# Mutations at the interface of an antibody Fv and a putative Se/S carrier protein

The starting design is an antibody Fv that sits against a helix and a nearby strand of its target, a putative Se/S carrier protein-like domain-containing protein from Clostridiaceae. All structures and binding outcomes described here are computed, not measured.

Target sequence: MDFYLLVFKNTTDALVGEEDLKKHEIPHAVYPTPPQIIGSCGISMRFTETELPKVEERLEDGLMYKALYKLSKISIMKIKENEAS

Starting design: VH: QVQLVQSGAEVKKPGSSVKVSCKASGGTDSSYIISWVRQAPGQGLEYLGWIDMSSGTTKYNEKFKGRVTITADKSTSTAYMELSSLRSEDTAVYYCARTLIFSGSFLALGYWGQGTMVTVSS VL: DVVMTQSPLSLPVTLGQPASISCRSSQSLLDSDGNNELYWFQQRPGQSPRRLIYKASYLRSGVPDRFSGSGSGTDFTLKISRVEAEDVGVYYCMQSLQNPYTFGQGTKLEIK

Here is the predicted structure of the unmutated complex.
Amino acid sequence: MDFYLLVFKNTTDALVGEEDLKKHEIPHAVYPTPPQIIGSCGISMRFTETELPKVEERLEDGLMYKALYKLSKISIMKIKENEAS
Amino acid sequence: QVQLVQSGAEVKKPGSSVKVSCKASGGTDSSYIISWVRQAPGQGLEYLGWIDMSSGTTKYNEKFKGRVTITADKSTSTAYMELSSLRSEDTAVYYCARTLIFSGSFLALGYWGQGTMVTVSS
Amino acid sequence: DVVMTQSPLSLPVTLGQPASISCRSSQSLLDSDGNNELYWFQQRPGQSPRRLIYKASYLRSGVPDRFSGSGSGTDFTLKISRVEAEDVGVYYCMQSLQNPYTFGQGTKLEIK
């Protein structure tokens, strides 16, 4: 089953990101960051395609993040990278 | 947070050109589009075109073919729209707006500039 | 170009009453991912447009929940459940499926 990961540079950003998602009532789960994704916090936020537009709006509003990935059984695909991070 | 600040109002004669600037600030992403939209007094919104701020790629509304040029200065995060061969019906408020881009999707026109009034009169 | 048709163009409403604005596109706005590329904007008197609804039905954060968007394909609706004084302005739908992006004519909402 495919899902999405919002990945952070550090623990502070991950905690702020989780709180932002909670505040905006966006369903998510805390998820261990896959080891293939280097240079990031070990904690990511997982969500499904249903929530993707809402998460994208949070990024549009300036939520600090490192990257957004789509995960499947066979691949890890980067959808967006925060070039300023 | 994200702000788009446009250059000041302009009064122009028919046949001349105008160049409006739009400076983006306060955002964390550099992968976005600046779109240009105008509104004649008492009228609706009309799309002019856009520029991808990272690649420099442009797309224009064919209605304005040959008269609109959109450019960017990445070092200052500033987009420009130039409209040439001005006519009285080009009198309008010109807006810039930002679209955030993702792989395979985007969120259109989430942030707007304050508008720039361009008046074309003899 | 995709033609966007709004109705009504003028919408006088009593405070506290519901309002409904229709937007119809000349072709389907459904993209390959199943999203409707339809947006709603509010323009208060003397102000820049403000995005209210994205992808037909998603309410932008900070927009009051008395606003809602619905519809799919070619027929879309913006609803305000209880109109307040600050809702006065012009409402536009816009499609972003094909260039050029195109707007409806606008619906002027006024308190009567």

Binder residues are marked HC (heavy chain) or LC (light chain), and unmarked residues belong to the target. Numbering runs sequentially along each chain and follows no antibody scheme.

CDR-H3 lies across the target helix at Glu56, Glu57, Leu59 and Glu60, and its backbone hydrogen-bonds to the strand at Ile79 and Lys80. CDR-H1 reaches Met64, Tyr65, Lys80 and Glu83. CDR-L2 and the adjoining framework follow the helix from Pro53 to Asp61.

1. The first mutant, HC R98N, replaces an arginine that hydrogen-bonds to the backbone of Glu60. Predicted affinity falls, and the starting design remains the parent sequence. HC Asn98 makes no lasting target contact, probably because it is too short to reach, and LC Tyr54 loses its hydrogen bond to Glu57.

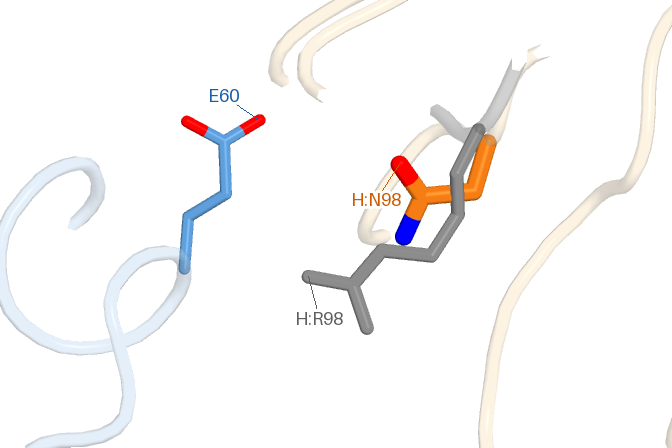
HC R98N beside target Glu60, with the old side chain in gray, the new one in orange and the target in blue. Here and below, any dashes link polar atoms that lie close in one sampled model; a bond that most other predictions lack is treated as absent in the text.

2. HC T28Q lengthens a CDR-H1 residue that rests against Met64. Computed binding is essentially unchanged, and the mutation is not kept. The glutamine still meets Met64 and adds a backbone-to-backbone hydrogen bond with Ala84, while HC Asp29 settles against Lys80. Loss of the bond between LC Tyr54 and Glu57 may offset these additions.

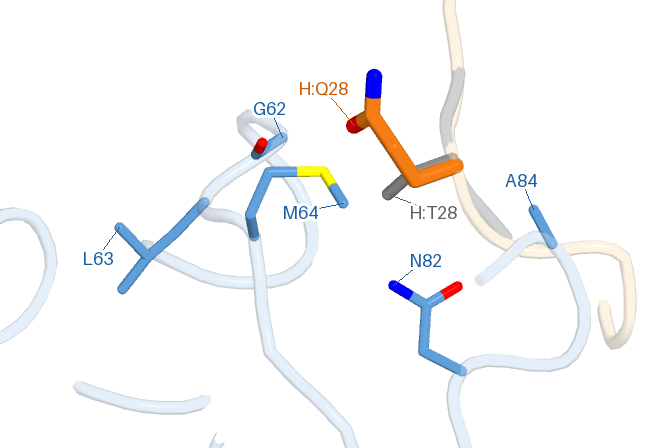
HC T28Q with target Gly62, Leu63, Met64, Asn82 and Ala84.

3. HC T28N puts a shorter amide at the same site beside Met64. Predicted affinity holds level, so the parent sequence stands. The asparagine keeps the Met64 contact and hydrogen-bonds to the Gly62 backbone, while LC Tyr54 again loses its bond to Glu57. This position appears to accept several neutral polar side chains.

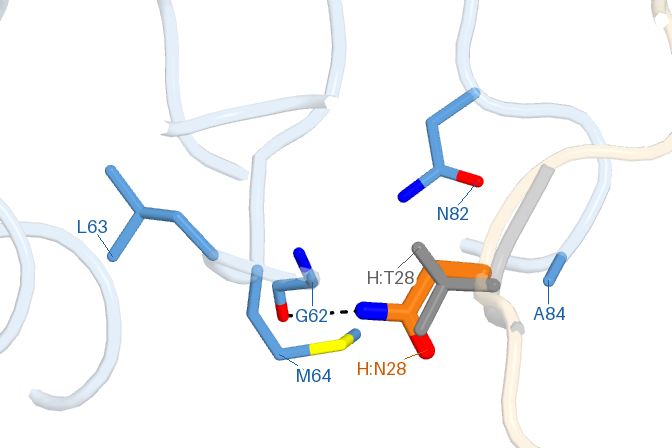
HC T28N near target Gly62, Met64, Asn82 and Ala84.

4. HC S31T alters a residue whose backbone bonds to Lys80, and HC L107Y replaces a CDR-H3 leucine lying against Glu56, Glu57 and Glu60. The pair brings a large predicted loss and is discarded. The mutant cannot be placed reliably on the target, so its contacts are unknown. Tyrosine may be too bulky against the helix, but either mutation could be responsible.

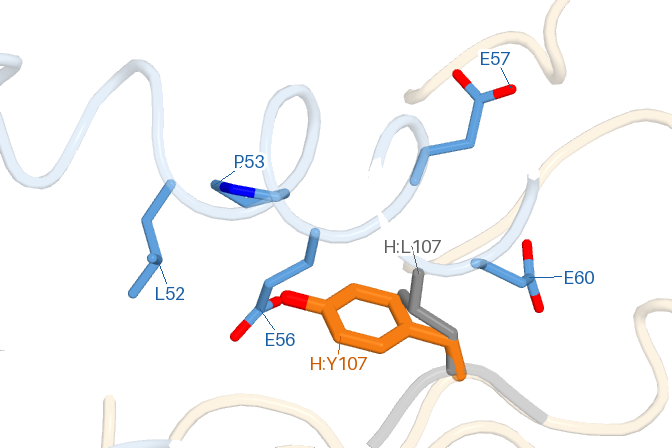
HC L107Y overlaid on the parent's pose, with target Glu56, Glu57 and Glu60.

5. LC R60D reverses the charge of a CDR-L2 residue that forms a salt bridge with Asp61. Computed binding goes down sharply, and the arginine stays. No dependable binding pose emerges. The likely cause is that a carboxylate facing Asp61 and nearby Glu57 turns attraction into repulsion.

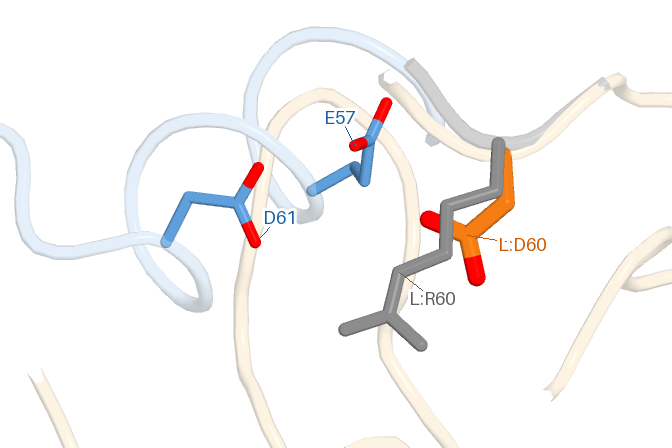
LC R60D overlaid on the parent's pose, with target Glu57 and Asp61.

6. HC Y111R replaces a CDR-H3 tyrosine that leans on Glu60 and hydrogen-bonds to Asp61. The mutant is expected to be a weaker binder and is set aside. Arginine forms a salt bridge with Asp61 but gives up the Glu60 packing, and hydrogen bonds shift around HC Thr28, LC Tyr54 and LC Ser61. The ring's fit seems to be worth more than an added charge pair.

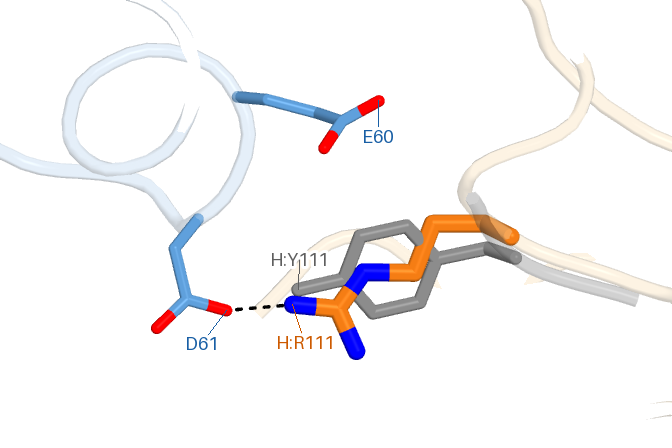
HC Y111R beside target Glu60 and Asp61.

7. LC N35R changes a CDR-L1 asparagine that has no stable contact with the target. Predicted affinity rises, and this mutant becomes the parent sequence. The arginine hydrogen-bonds to the Glu49 backbone and lies against Pro53. Its length probably extends the interface toward the start of the helix, where a positive charge also suits the acidic surroundings.

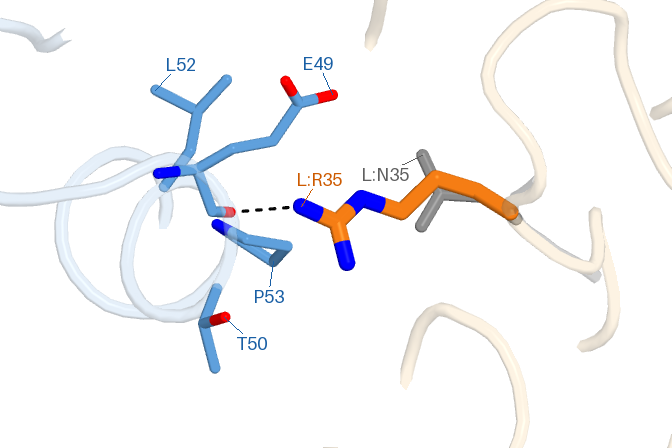
LC N35R with target Glu49, Thr50, Leu52 and Pro53.

8. LC Y58D removes a CDR-L2 ring that covers Pro53 and Lys54 and, in this parent, hydrogen-bonds to the Thr50 backbone. A large predicted loss rules the mutation out. Aspartate only grazes Pro53 and Lys54, and LC Arg35 also slips off Pro53. New hydrogen bonds elsewhere do not compensate, which suggests that the aromatic packing is important.

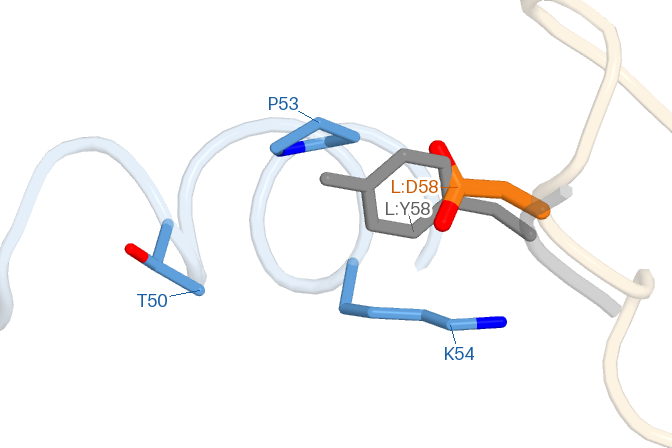
LC Y58D beside target Thr50, Pro53 and Lys54.

9. HC S30G removes a side chain that hydrogen-bonds to Glu83, while LC Y54V shrinks a framework residue resting on Pro53 and Glu57. Computed binding goes down, and neither mutation is retained. The glycine only brushes Glu83 and Ala84, and the valine has no steady partner, although the LC Leu59 backbone gains a bond to Lys54. Lost contact at either site could explain the decline.

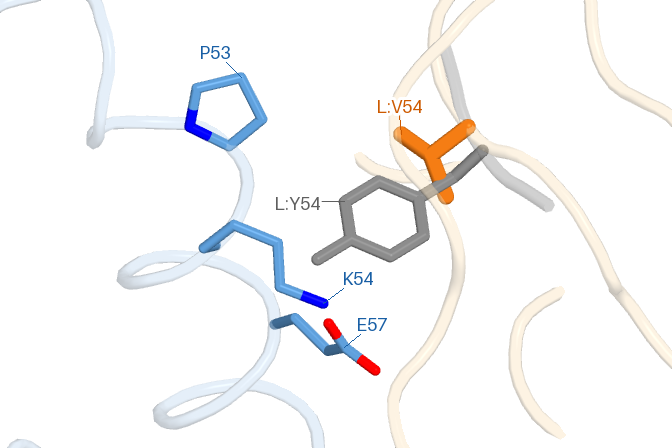
LC Y54V with target Pro53, Lys54 and Glu57.

10. This mutant combines HC S31D, HC L100A and LC A56G. In the parent, the HC Ser31 backbone bonds to Lys80, HC Leu100 touches Leu59, Glu60 and Lys80, and LC Ala56 has no regular contact. Predicted affinity stays about the same, and the parent sequence is kept. HC Asp31 preserves the backbone bond, HC Ala100 touches only Glu60, and LC Gly56 remains unengaged. LC Ser61 gains a bond to Glu57, while losses include the salt bridge from HC Asp29 to Lys80. Opposing effects may be cancelling.

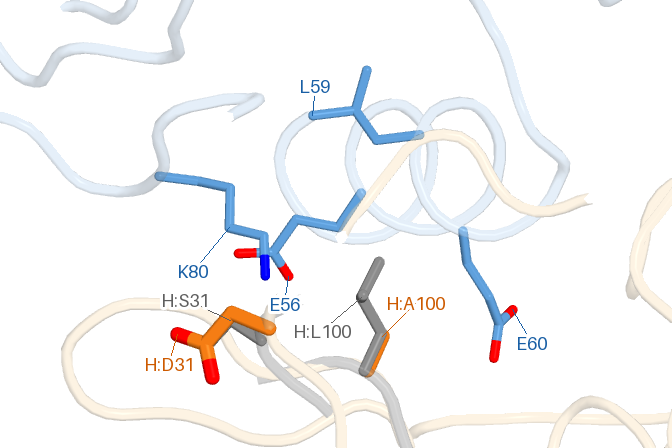
HC L100A and HC S31D with target Glu56, Leu59, Glu60 and Lys80.

11. LC R60K and LC S61V alter neighbors in CDR-L2. The arginine pairs with Asp61, and the serine hydrogen-bonds to His24 and, through its backbone, to Glu57. The result is a predicted loss, so both are dropped. Lysine bridges to Glu57 and Asp61, and valine keeps the backbone bond while pressing against His24 and Glu57. Losing the serine's bond to His24 may be the cost, though the two effects cannot be separated.

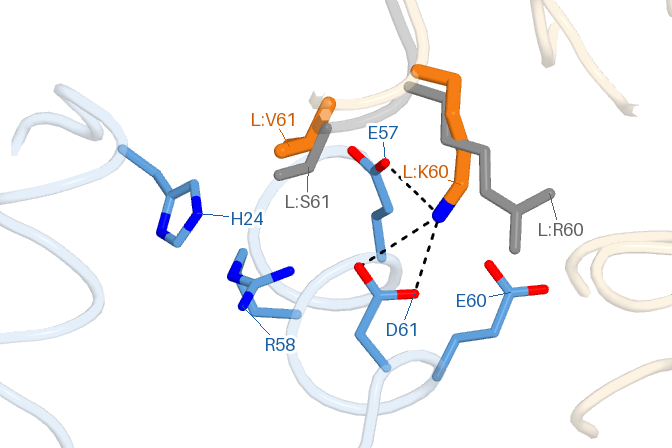
LC S61V and LC R60K near target His24, Glu57 and Asp61.

12. HC T99N changes a CDR-H3 residue with no consistent target contact, and LC R35W replaces the arginine that meets Pro53 and the Glu49 backbone. Predicted affinity falls, leaving the parent sequence in place. HC Asn99 also finds no partner. Tryptophan lies against Glu49 and Pro53 but lacks the arginine's hydrogen bond and charge, a plausible cause unless HC T99N disturbs its own loop.

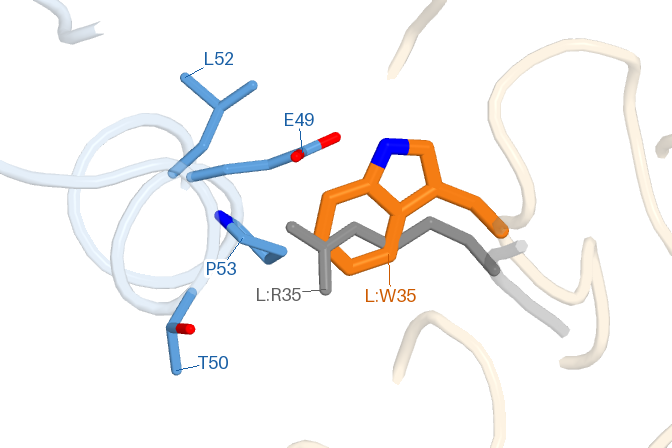
LC R35W with target Glu49, Thr50, Leu52 and Pro53.

13. HC L100A and HC S103G trim CDR-H3, where the leucine contacts Leu59, Glu60 and Lys80, and the serine touches Ile79 and shares a backbone hydrogen bond with it. Computed binding goes up, and both mutations enter the parent sequence. Alanine keeps only the Glu60 contact, and glycine only the backbone bond. HC Ser30 gains bonds to Asn82 and Glu83, and LC Ser61 to Glu57, while HC Phe102 leaves Leu68 and Ile79 and HC Ser105 releases Glu56. Smaller side chains may let the Fv settle differently, but neither mutation is tested alone.

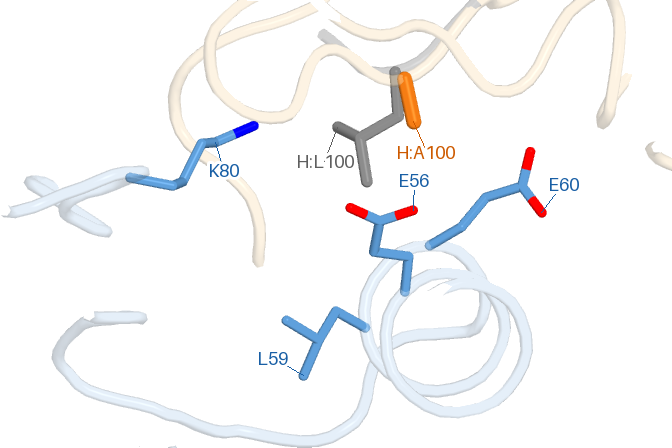
HC L100A beside target Glu56, Leu59, Glu60 and Lys80.

14. HC D29E lengthens the acid that bonds to Tyr65 and pairs with Lys80, and HC Y111K replaces the tyrosine on Glu60 and Asp61. This mutant is expected to be a much weaker binder and is not carried forward. Glutamate keeps both partners, but HC Thr28 loses its hold on Gly62 and Asn82. Lysine pairs with Asp61 without covering Glu60, as arginine does in mutant 6. The missing ring and a displaced CDR-H1 may both contribute, despite new hydrogen bonds elsewhere.

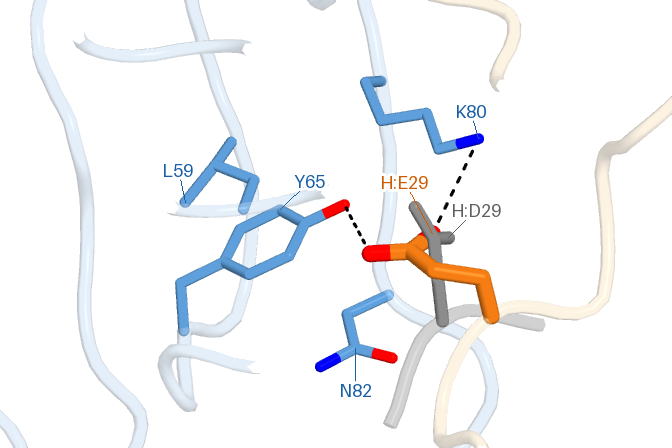
HC D29E with target Leu59, Tyr65, Lys80 and Asn82.

15. HC S30N is combined with LC D33N and LC E37Q in CDR-L1. HC Ser30 engages Asn82, Glu83 and Ala84, LC Asp33 just reaches Glu49, and LC Glu37 has no persistent contact. A predicted gain makes this mutant the parent sequence. The contacts do not explain it: HC Asn30 only skims the serine's partners, neither LC amide engages the target, and HC Ser31 and HC Phe102 lose contact with Lys80. Removing two negative charges may ease repulsion from the acidic helix.

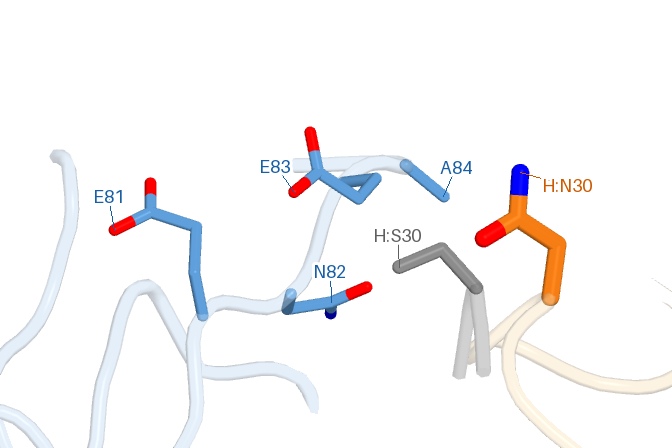
HC S30N beside target Glu81, Asn82, Glu83 and Ala84.

16. HC G103E, HC G110E and LC Y58R introduce three charged side chains. HC Gly103 pairs with the Ile79 backbone, HC Gly110 lightly touches Glu60, and LC Tyr58 covers Pro53 and Lys54. Predicted affinity falls steeply, and all three are discarded. The pose is too uncertain to assign contacts. Crowding at the glycine sites, an acid near Glu60 and loss of the ring are all possible causes.

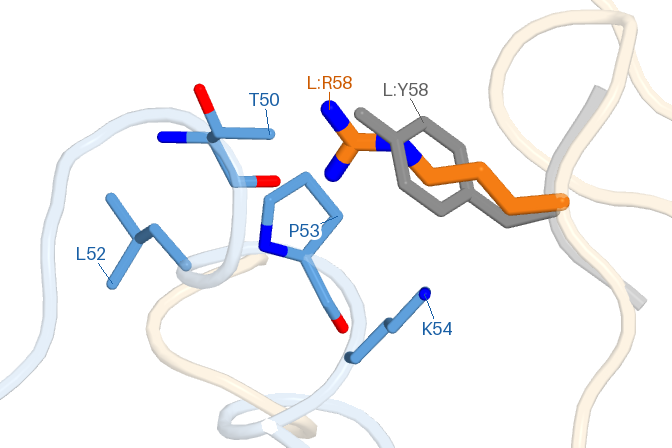
LC Y58R overlaid on the parent's pose, with target Thr50, Leu52, Pro53 and Lys54.

17. HC D29F places an aromatic ring where aspartate hydrogen-bonds to Tyr65 and forms a salt bridge with Lys80. Computed binding goes down, so the aspartate stays. Phenylalanine touches both residues but can make neither polar interaction. HC Thr28 and HC Ile101 lose backbone bonds, while HC Ser31 and HC Arg98 gain hydrogen bonds. Nonpolar contact appears to be a poor substitute for the carboxylate.

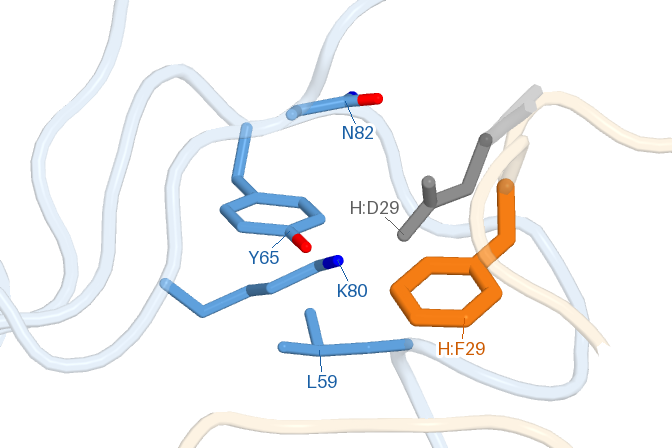
HC D29F with target Leu59, Tyr65, Lys80 and Asn82.

18. LC Y58K exchanges the tyrosine over Pro53 and Lys54 for a flexible, positive side chain. The predicted loss is large, and the parent sequence is unchanged. Lysine leaves both residues and makes only glancing contact with Thr50, while nearby hydrogen bonds rearrange. Since an acid and a base both fare badly here, the missing ring is the likeliest shared cause.

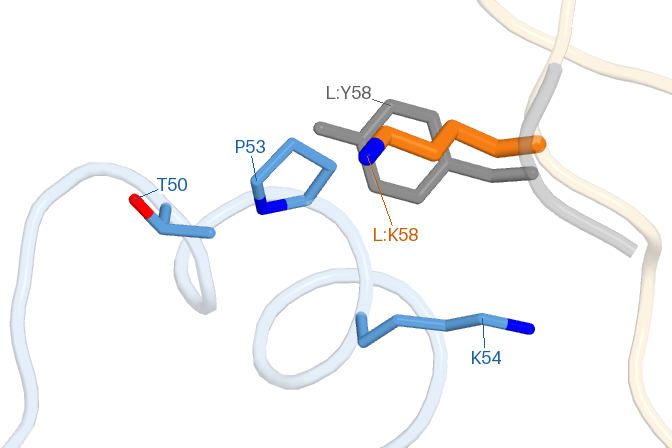
LC Y58K beside target Thr50, Pro53 and Lys54.

The best design overall is mutant 15, which carries HC S30N, L100A and S103G together with LC D33N, N35R and E37Q. It is expected to be a much stronger binder than the starting design, and its interface is modelled with confidence.

Final design: VH: QVQLVQSGAEVKKPGSSVKVSCKASGGTDNSYIISWVRQAPGQGLEYLGWIDMSSGTTKYNEKFKGRVTITADKSTSTAYMELSSLRSEDTAVYYCARTAIFGGSFLALGYWGQGTMVTVSS VL: DVVMTQSPLSLPVTLGQPASISCRSSQSLLDSNGRNQLYWFQQRPGQSPRRLIYKASYLRSGVPDRFSGSGSGTDFTLKISRVEAEDVGVYYCMQSLQNPYTFGQGTKLEIK

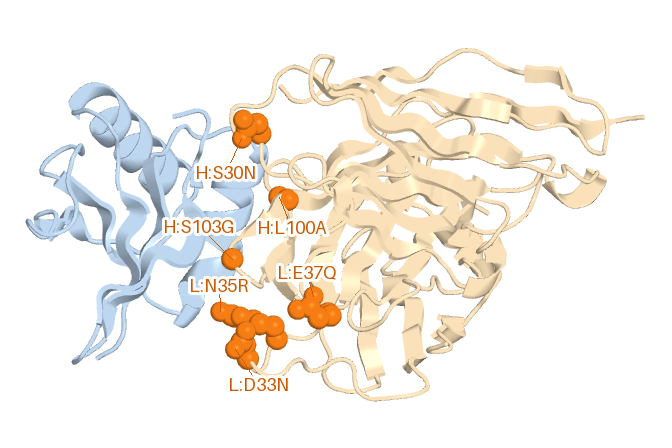
The final complex, with the target in pale blue, the binder in pale orange and the side chains that differ from the start as orange spheres.

Against this target, the predictions favor a binder that covers the helix with aromatic and aliphatic side chains and meets its acids with well-placed arginines. LC Tyr58 and LC Tyr54 cover Pro53, Lys54 and Glu57, while HC Phe102, HC Leu107 and HC Tyr111 span Glu56 to Asp61. In the final model, LC Arg35 pairs with Glu49 and LC Arg51 with Glu60. Arginine is also preferred to the replacements tried at HC 98 and LC 60, although neither shows a steady contact in that model.

Along the strand, the favored design holds Ile79 and Lys80 through the CDR-H3 backbone and places HC Asp29 between Tyr65 and Lys80. Small residues at HC 100 and 103 are favored as a pair, and neutral amides at HC 30, LC 33 and LC 37 as a group. HC 28 tolerates threonine or either amide.

The predictions argue against an acid facing Asp61, a charged residue in place of LC Tyr58 or HC Tyr111, and a nonpolar ring in place of HC Asp29. On the weaker evidence of combined mutations, they also discourage enlarging HC Leu107, shrinking LC Tyr54, removing the LC Ser61 hydroxyl and putting glutamate at HC 103 or 110.